The target is the YdbC family protein from Ileibacterium valens: MREFNYKVIKDLGVISESGDCVKKVCLISFNDRNPKIDIRSWKGDQMCKGILLSHEEAAVLRDILQSLEL

The starting antibody Fv, numbered sequentially along each chain, is: VH: QVQLVQSGAEVKKPGSSVKVSCKASGGTISDYVVGWVRQAPGQGLEWVGSVYPIWDVTNYARKFQGRVTITADKSSNIAYMELTSLRFEDTAVYYCARRKLKDPDDDDDYSAYGKVVWGQGTTVTVSS VL: QSALTQPPSASGSPGQSVTISCTGTYNGKVNMDLVSWYQQHAGKVPKLMIFEVSKRPSGVPDRFSGSKSGNTASLTVSGLQAEDEADYYCSSPYGGPLGLVFGGGTKLTVL

The predicted pose of the binder on its target:
């Protein structure tokens, strides 16, 4: 039940667009559970592959990315 | 022990605004959902809206959209509810309540999710 | 009108059992797996009695129990005592992120 029932709580930003696919960062809740950071590809309203991060995991990811010279 | 202490009773005229505060002592509100629930005299409990401070997320019952603003100050541990364009039917006791949501992968029944802490309530009376 | 329907009243004699129902009224959008029950004595703040359908917080007597069948949750108070006379509300997530709905409440009278 978890992966099929979801609510996008906040659209946090677009990473990229290519054709009809959009990579986005969202705050998302599955089955009325605690929201998490979701990094995922979307085709319109269709969820594609992605990963859920806790608040703590997202903070660690932020720090890792900031340490890179991009 | 966590306590939620709300601001004192208010008497307001129709068309004015009220702002009710809810301060946590002995704990925090930052990683909890703070909900606002009201109860008119002789009536049932009615959800007004909630804030989730760590995510900076709010949601309001449709009935209150456009008239209510719910905020939180994480550093002071105070949540606020402001209701504008007051009507006499807004006369009620307004409660804040703090609750934790269960994590999506947590099968454990020991989460803090079932623990709800209520404020003492704030009576708002709207009269001419 | 609430998305959760409760009977307006219920009653029982001391020592008996009473069951209060809470039925979802909108197309199944109420999350009945996350129903909570609150007790409220006159002039007091609500007290959580049951969460997640059947779980009892620490300090709540085991004569309070919860269950569900389909789209109806039930609170059962066994061994009824005078202090159980109160209003009882069910609640569940509804209406978008962080949203809640409450049933209309049931006044439990101990005869």
């Amino acid at each position: 039940m978890r992966e099929f029932n979801y609510k996008v709580i906040k659209d946090l930003g677009v990473i990229s667009e290519s054709g009809d696919c959009v990579k986005k960062v969202c705050l998302i809740s599955f089955n009325d559970r605690n929201p998490k950071i979701d990094i995922r590809s979307w085709k319109g309203d269709q969820m594609c592959k992605g990963i859920l991060l806790s608040h703590e995991e997202a903070a660690v990811l932020r720090d890792i990315l900031q340490s890179l010279e991009l | 022990q966590v306590q939620l202490v709300q601001s004192g009773a208010e008497v307001k005229k129709p068309g004015s605004s009220v702002k009710v505060s809810c301060k946590a002592s002995g704990g925090t509100i930052s990683d909890y959902v703070v909900g606002w629930v009201r109860q008119a005299p002789g009536q049932g409990l009615e959800w007004v809206g909630s804030v989730y401070p760590i995510w900076d997320v709010t949601n309001y019952a449709r009935k209150f959209q456009g008239r209510v603003t719910i905020t939180a100050d994480k550093s002071s541990n105070i949540a606020y509810m402001e209701l504008t364009s007051l009507r006499f039917e807004d006369t009620a006791v307004y409660y804040c309540a703090r609750r934790k949501l269960k994590d999506p992968d947590d099968d454990d029944d020991y989460s803090a999710y079932g623990k709800v802490v209520w404020g003492q309530g704030t009576t708002v009376t709207v009269s001419s | 009108q609430s998305a959760l329907t409760q009977p307006p009243s219920a009653s029982g004699s001391p020592g008996q059992s009473v069951t209060i129902s809470c039925t979802g009224t909108y197309n199944g959008k109420v999350n009945m797996d996350l129903v909570s029950w609150y007790q409220q004595h006159a002039g007091k703040v609500p007290k959580l009695m049951i969460f997640e359908v059947s779980k009892r917080p620490s300090g709540v007597p085991d004569r309070f129990s919860g269950s569900k069948s389909g789209n109806t949750a039930s609170l059962t108070v066994s061994g009824l005592q005078a202090e159980d006379e109160a209003d009882y509300y069910c609640s569940s997530p509804y209406g978008g992120p962080l949203g809640l709905v409450f049933g209309g409440g049931t006044k439990l009278t101990v005869l």

All structures and binding effects described here are computed, not measured.

The first candidate has tryptophan in place of heavy-chain Tyr52 and phenylalanine in place of heavy-chain Leu101, and is predicted to diminish binding greatly. Originally, Tyr52 in CDR-H2 hydrogen-bonds to target Asn34 and rests against target Pro35, while Leu101 in CDR-H3 also meets Asn34. Larger rings may crowd this loop, but the candidate cannot be placed reliably. The starting design remains the current lead.

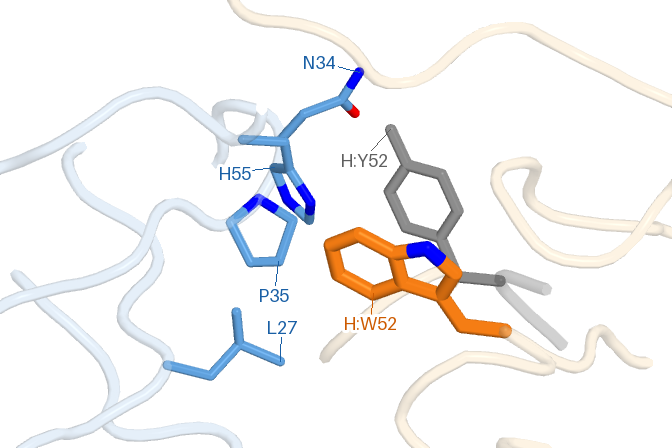
Tryptophan (orange) in place of heavy-chain Tyr52 (gray), with target Asn34 and Pro35 (blue). These views use one predicted model apiece and draw its polar contacts as dashes; a bond that most other predictions lack is treated as absent in the text.

Proline in place of heavy-chain Ile54, with tyrosine in place of heavy-chain Trp55, leaves predicted binding about unchanged. Both original CDR-H2 residues contact target His55, which proline only grazes. Tyrosine retains tryptophan's hydrophobic contacts with target Leu27 and Ile37 and hydrogen-bonds to the backbone of target Pro35, perhaps offsetting the reduced packing. Neither swap is kept.

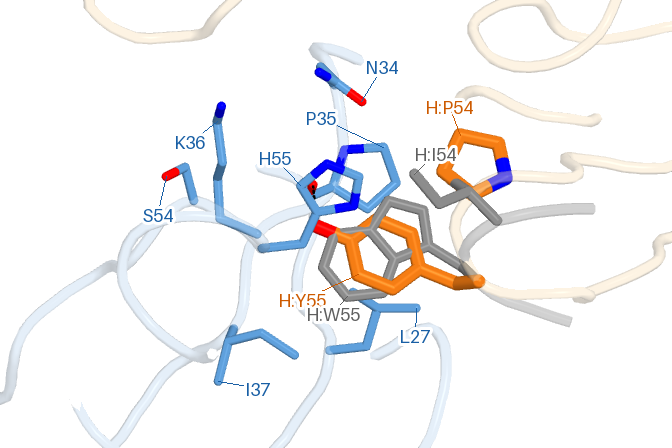
Proline and tyrosine in place of heavy-chain Ile54 and Trp55, with target Leu27, Pro35, Ile37 and His55.

Asparagine in place of light-chain Pro93 and aspartate in place of light-chain Gly95 are together predicted to boost binding. In CDR-L3, proline merely lies against target Asp32, whereas asparagine's amide hydrogen-bonds to its backbone. Glycine has no stable contact, and aspartate brings a complementary charge just within reach of target Lys7. Either swap could account for the gain, and this candidate becomes the current lead.

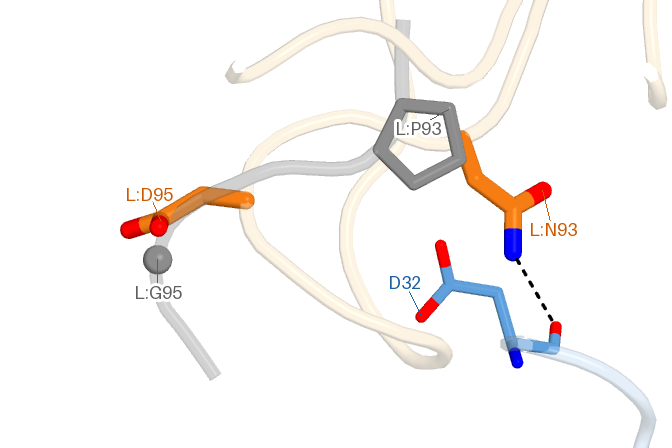
Asparagine and aspartate in place of light-chain Pro93 and Gly95, with target Asp32.

With phenylalanine in place of heavy-chain Leu101 and glutamate in place of heavy-chain Asp106, predicted binding diminishes. These CDR-H3 positions keep their respective backbone hydrogen bond to target Asn34 and salt bridge to target Lys36, and both add packing. However, heavy-chain Asp103 loses its hydrogen bond to Asn34, which may outweigh the additions. The current lead stands.

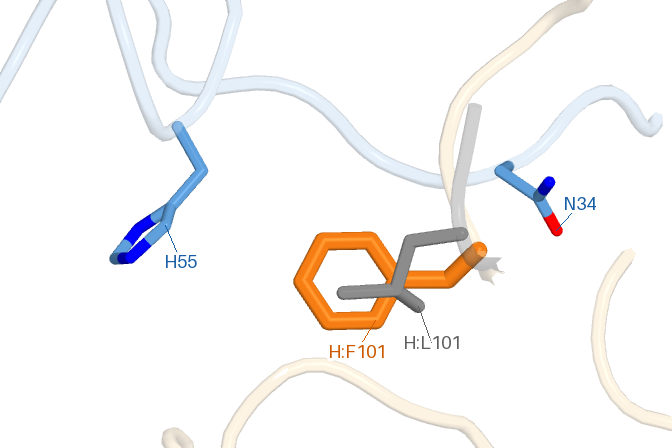
Phenylalanine in place of heavy-chain Leu101, with target Asn34 and His55.

Tyrosine in place of heavy-chain Lys102, paired with phenylalanine in place of light-chain Asn93, is predicted to diminish binding sharply. In the current lead, Lys102 in CDR-H3 forms a salt bridge with target Glu56, and Asn93 bonds to the backbone of target Asp32. Tyrosine lacks the charge and phenylalanine the amide, although without a dependable pose this explanation is tentative. Both swaps are dropped.

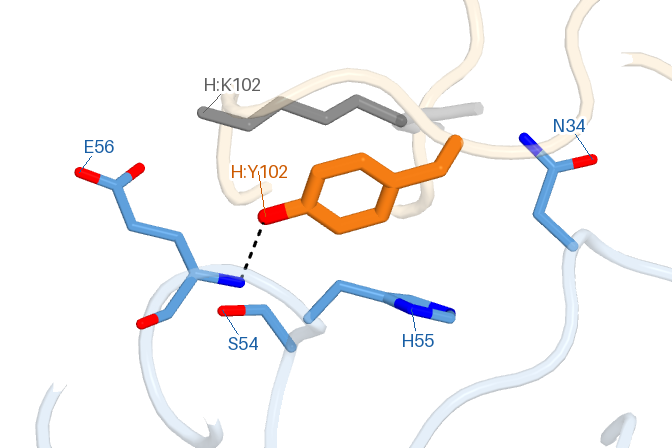
Tyrosine in place of heavy-chain Lys102, with target Asn34, His55 and Glu56.

A candidate with phenylalanine in place of light-chain Glu52 and glutamate in place of light-chain Leu98 is predicted to diminish binding greatly. Glu52 in CDR-L2 forms a salt bridge with target Arg33, and Leu98 in CDR-L3 sits against target Ile9. No reliable arrangement emerges after the swaps, but removing a charge partner and putting a carboxylate beside a hydrophobic residue are both plausible costs. The current lead is retained.

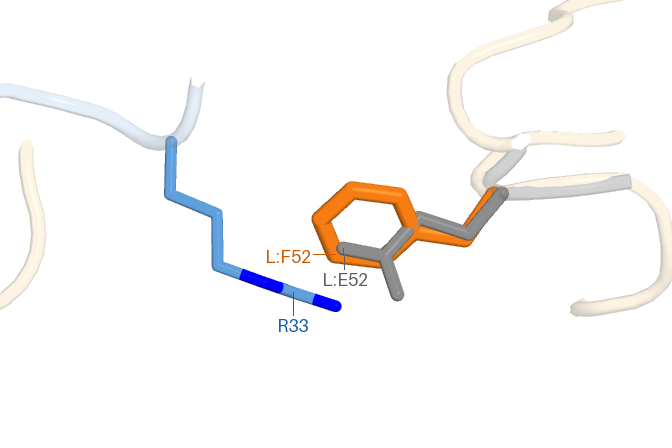
Phenylalanine in place of light-chain Glu52, superimposed on the earlier design's pose, with target Arg33.

Glutamine in place of heavy-chain Asp56 and lysine in place of light-chain Asn31 are predicted to diminish binding by a wide margin. Asp56 in CDR-H2 has a backbone hydrogen bond to target Lys10, while glutamine finds no lasting partner. Asn31 in CDR-L1 hydrogen-bonds to target Asp32, but lysine only leans against it despite their opposite charges. The pose also shifts and further hydrogen bonds to target Lys10 and Asn34 disappear, suggesting broader disruption. Neither swap advances.

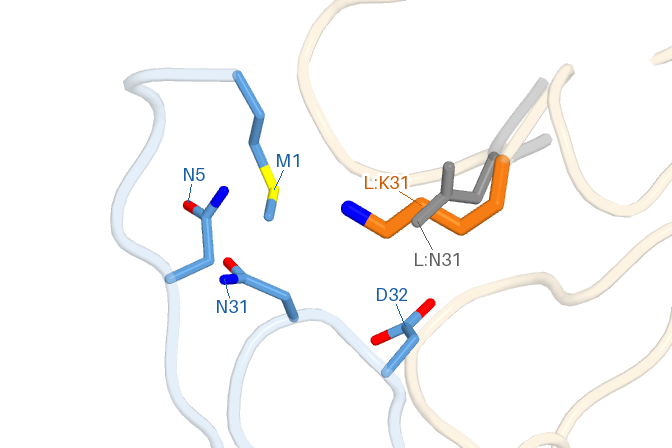
Lysine in place of light-chain Asn31, with target Asn31 and Asp32.

The pairing of leucine in place of heavy-chain Ile54 and asparagine in place of heavy-chain Asp106 is predicted to boost binding. Leucine, like isoleucine, contacts His55 on a target helix. Asparagine gives up the salt bridge to target Lys36 and only brushes target Arg33. Elsewhere, heavy-chain Tyr52 and Lys102 gain hydrogen bonds to target Asn34, and heavy-chain Asp31 is no longer near the like charge of target Glu56, though heavy-chain Trp55 and Arg99 lose hydrogen bonds. The benefit may therefore be indirect. Both swaps enter the current lead.

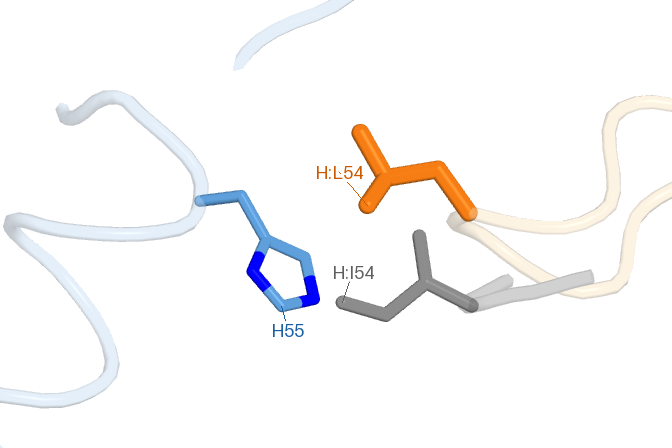
Leucine in place of heavy-chain Ile54, with target His55.

Alanine in place of heavy-chain Tyr52, alongside phenylalanine in place of light-chain Leu98, is predicted to diminish binding severely. Alanine forfeits tyrosine's hydrogen bond to target Asn34 and its packing against Asn34 and Pro35. Phenylalanine covers target Ile9 and Pro35, where leucine scarcely reaches Ile9, but the pose moves and contacts with target His55 and Ile37 are lost. The tyrosine may help hold CDR-H2 in position. The current lead is unchanged.

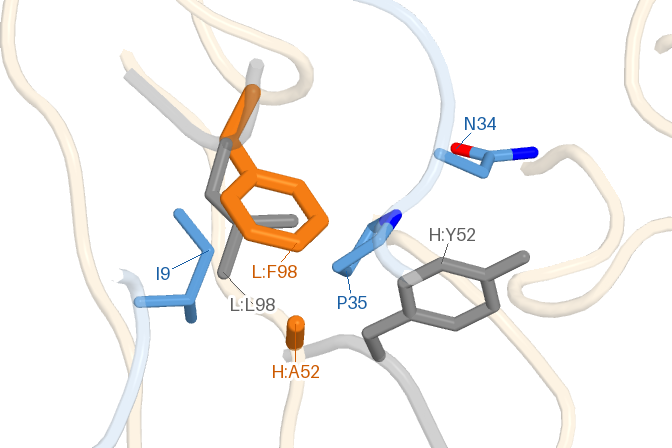
Alanine in place of heavy-chain Tyr52 and phenylalanine in place of light-chain Leu98, with target Ile9, Asn34 and Pro35.

With tyrosine in place of heavy-chain Leu54 and asparagine in place of light-chain Leu34, binding is predicted to diminish. Tyrosine keeps the contact with target His55 and adds a hydrogen bond to it. In CDR-L1, however, asparagine loses most of leucine's contact with target Asp32, and light-chain Asn93 stops hydrogen-bonding to that residue. A looser fit around Asp32 may be the larger effect, and the candidate is set aside.

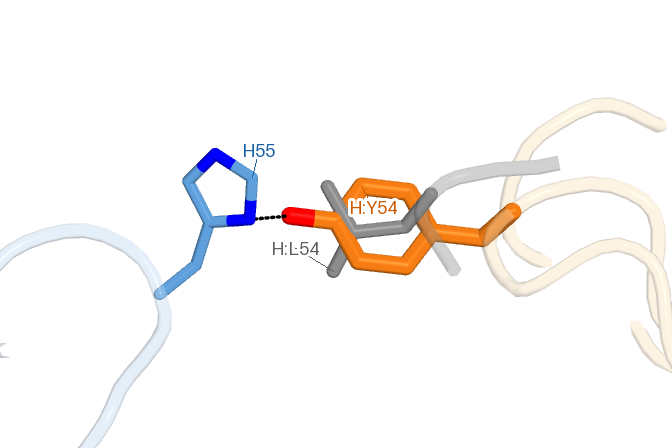
Tyrosine in place of heavy-chain Leu54, with target His55.

Asparagine in place of heavy-chain Leu54 and phenylalanine in place of light-chain Pro97 are predicted to diminish binding. Asparagine adds a backbone hydrogen bond to target His55, while phenylalanine in CDR-L3 keeps proline's contacts with target Ile9, Ser29 and Asp32 and reaches Pro35. Elsewhere, heavy-chain Val57 leaves target Ile9, and target Arg33 changes partners. These mixed changes do not clearly explain the result. The current lead stays.

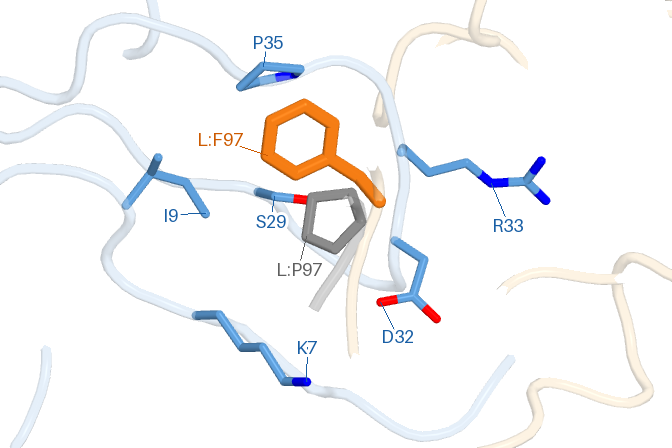
Phenylalanine in place of light-chain Pro97, with target Ile9, Ser29, Asp32 and Pro35.

A candidate carrying tyrosine in place of light-chain Asn31 and alanine in place of light-chain Pro97 is predicted to diminish binding. Tyrosine lies against target Asn31 and Asp32 but loses the hydrogen bond to Asp32. The smaller alanine still touches Asp32 but not target Ile9 or Ser29. A new salt bridge between light-chain Asp33 and target Arg2 apparently fails to compensate, and the swaps are discarded.

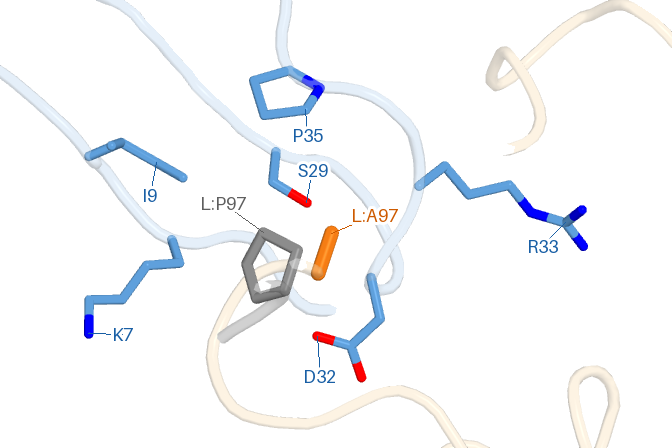
Alanine in place of light-chain Pro97, with target Ile9, Ser29 and Asp32.

Leucine in place of light-chain Asn31, with aspartate in place of light-chain Asn93, is predicted to diminish binding. Both asparagines hydrogen-bond to target Asp32. Their replacements touch it without bonding, since leucine has no side-chain donor and aspartate presents a like charge. This suggests that Asp32 needs polar partners as well as close packing. The current lead holds.

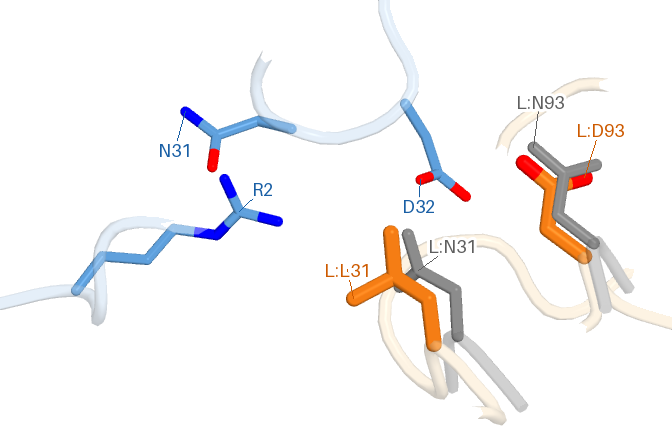
Leucine and aspartate in place of light-chain Asn31 and Asn93, with target Arg2, Asn31 and Asp32.

Arginine in place of both heavy-chain Tyr52 and heavy-chain Lys102 is predicted to diminish binding greatly. Arg52 preserves the hydrogen bond to target Asn34 but not the ring's packing against Asn34 and Pro35. Arg102 repeats lysine's contacts, including its proximity to positively charged target Arg33, which loses a salt bridge with heavy-chain Asp107. The missing ring and added positive charge may both contribute. Neither swap is adopted.

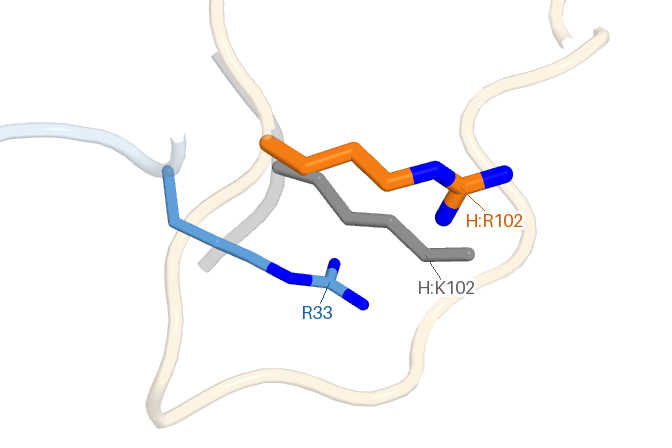
Arginine in place of heavy-chain Lys102, with target Arg33.

Lysine in place of heavy-chain Pro104 and glutamine in place of light-chain Leu100 are predicted to boost binding. Proline in CDR-H3 rests against target Arg33 and Lys36, whereas lysine only skims Arg33. Neither residue at position 100 in CDR-L3 makes a persistent target contact, so direct contacts do not explain the gain. Removing proline may let CDR-H3 settle differently, since heavy-chain Asp105 takes over the Arg33 salt bridge from heavy-chain Asp107. This candidate becomes the current lead.

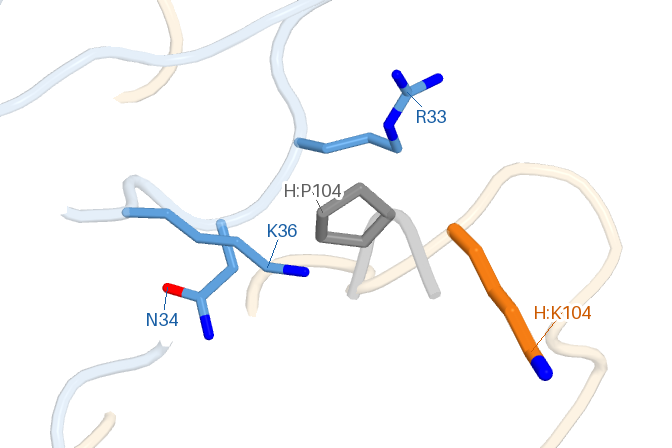
Lysine in place of heavy-chain Pro104, with target Arg33, Asn34 and Lys36.

The best design overall carries heavy-chain Leu54, Lys104 and Asn106 with light-chain Asn93, Asp95 and Gln100. Its interface is modelled with confidence, and it is predicted to bind far better than the start: VH: QVQLVQSGAEVKKPGSSVKVSCKASGGTISDYVVGWVRQAPGQGLEWVGSVYPLWDVTNYARKFQGRVTITADKSSNIAYMELTSLRFEDTAVYYCARRKLKDKDNDDDYSAYGKVVWGQGTTVTVSS VL: QSALTQPPSASGSPGQSVTISCTGTYNGKVNMDLVSWYQQHAGKVPKLMIFEVSKRPSGVPDRFSGSKSGNTASLTVSGLQAEDEADYYCSSNYDGPLGQVFGGGTKLTVL

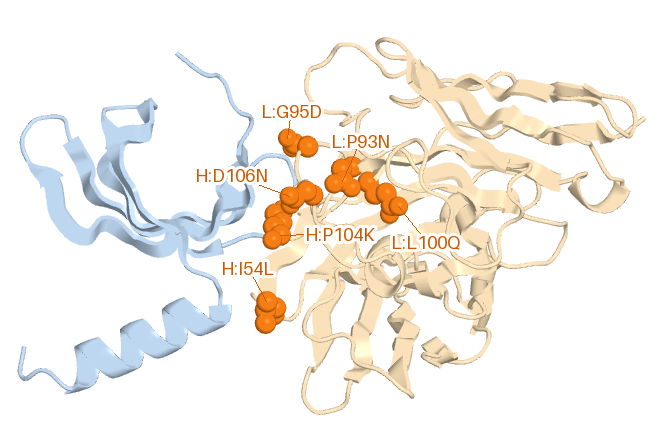
The whole final complex, with the target pale blue, the binder pale orange and side chains that differ from the start as orange spheres.

The predictions favor a binder that surrounds the target loop from Asp32 to Pro35, although paired swaps leave each position's contribution an inference. Target Asp32 suits neutral hydrogen-bonding amides at light-chain 31 and 93, with packing from light-chain Leu34 and Pro97. Target Asn34 and Pro35 suit heavy-chain Tyr52, which supplies both a ring and a hydrogen bond, supported by bonds to Asn34 from heavy-chain Asp103 and the heavy-chain Lys102 backbone. Acidic residues at heavy-chain 105 and light-chain 95 pair with target Arg33 and Lys7, respectively. Nearby, hydrophobic side chains at heavy-chain 54, 55 and 57 cover target Ile9, Leu27, Ile37 and His55, with leucine at 54 and an aromatic ring at 55 in the best design.

The predictions disfavor candidates that replace heavy-chain Tyr52 or Lys102, put phenylalanine at heavy-chain 101, alter light-chain Pro97 or Leu98, or trade the amides facing target Asp32 for hydrophobic or charged side chains. They favor preserving the hydrogen bonds around this loop over adding bulk for extra contact.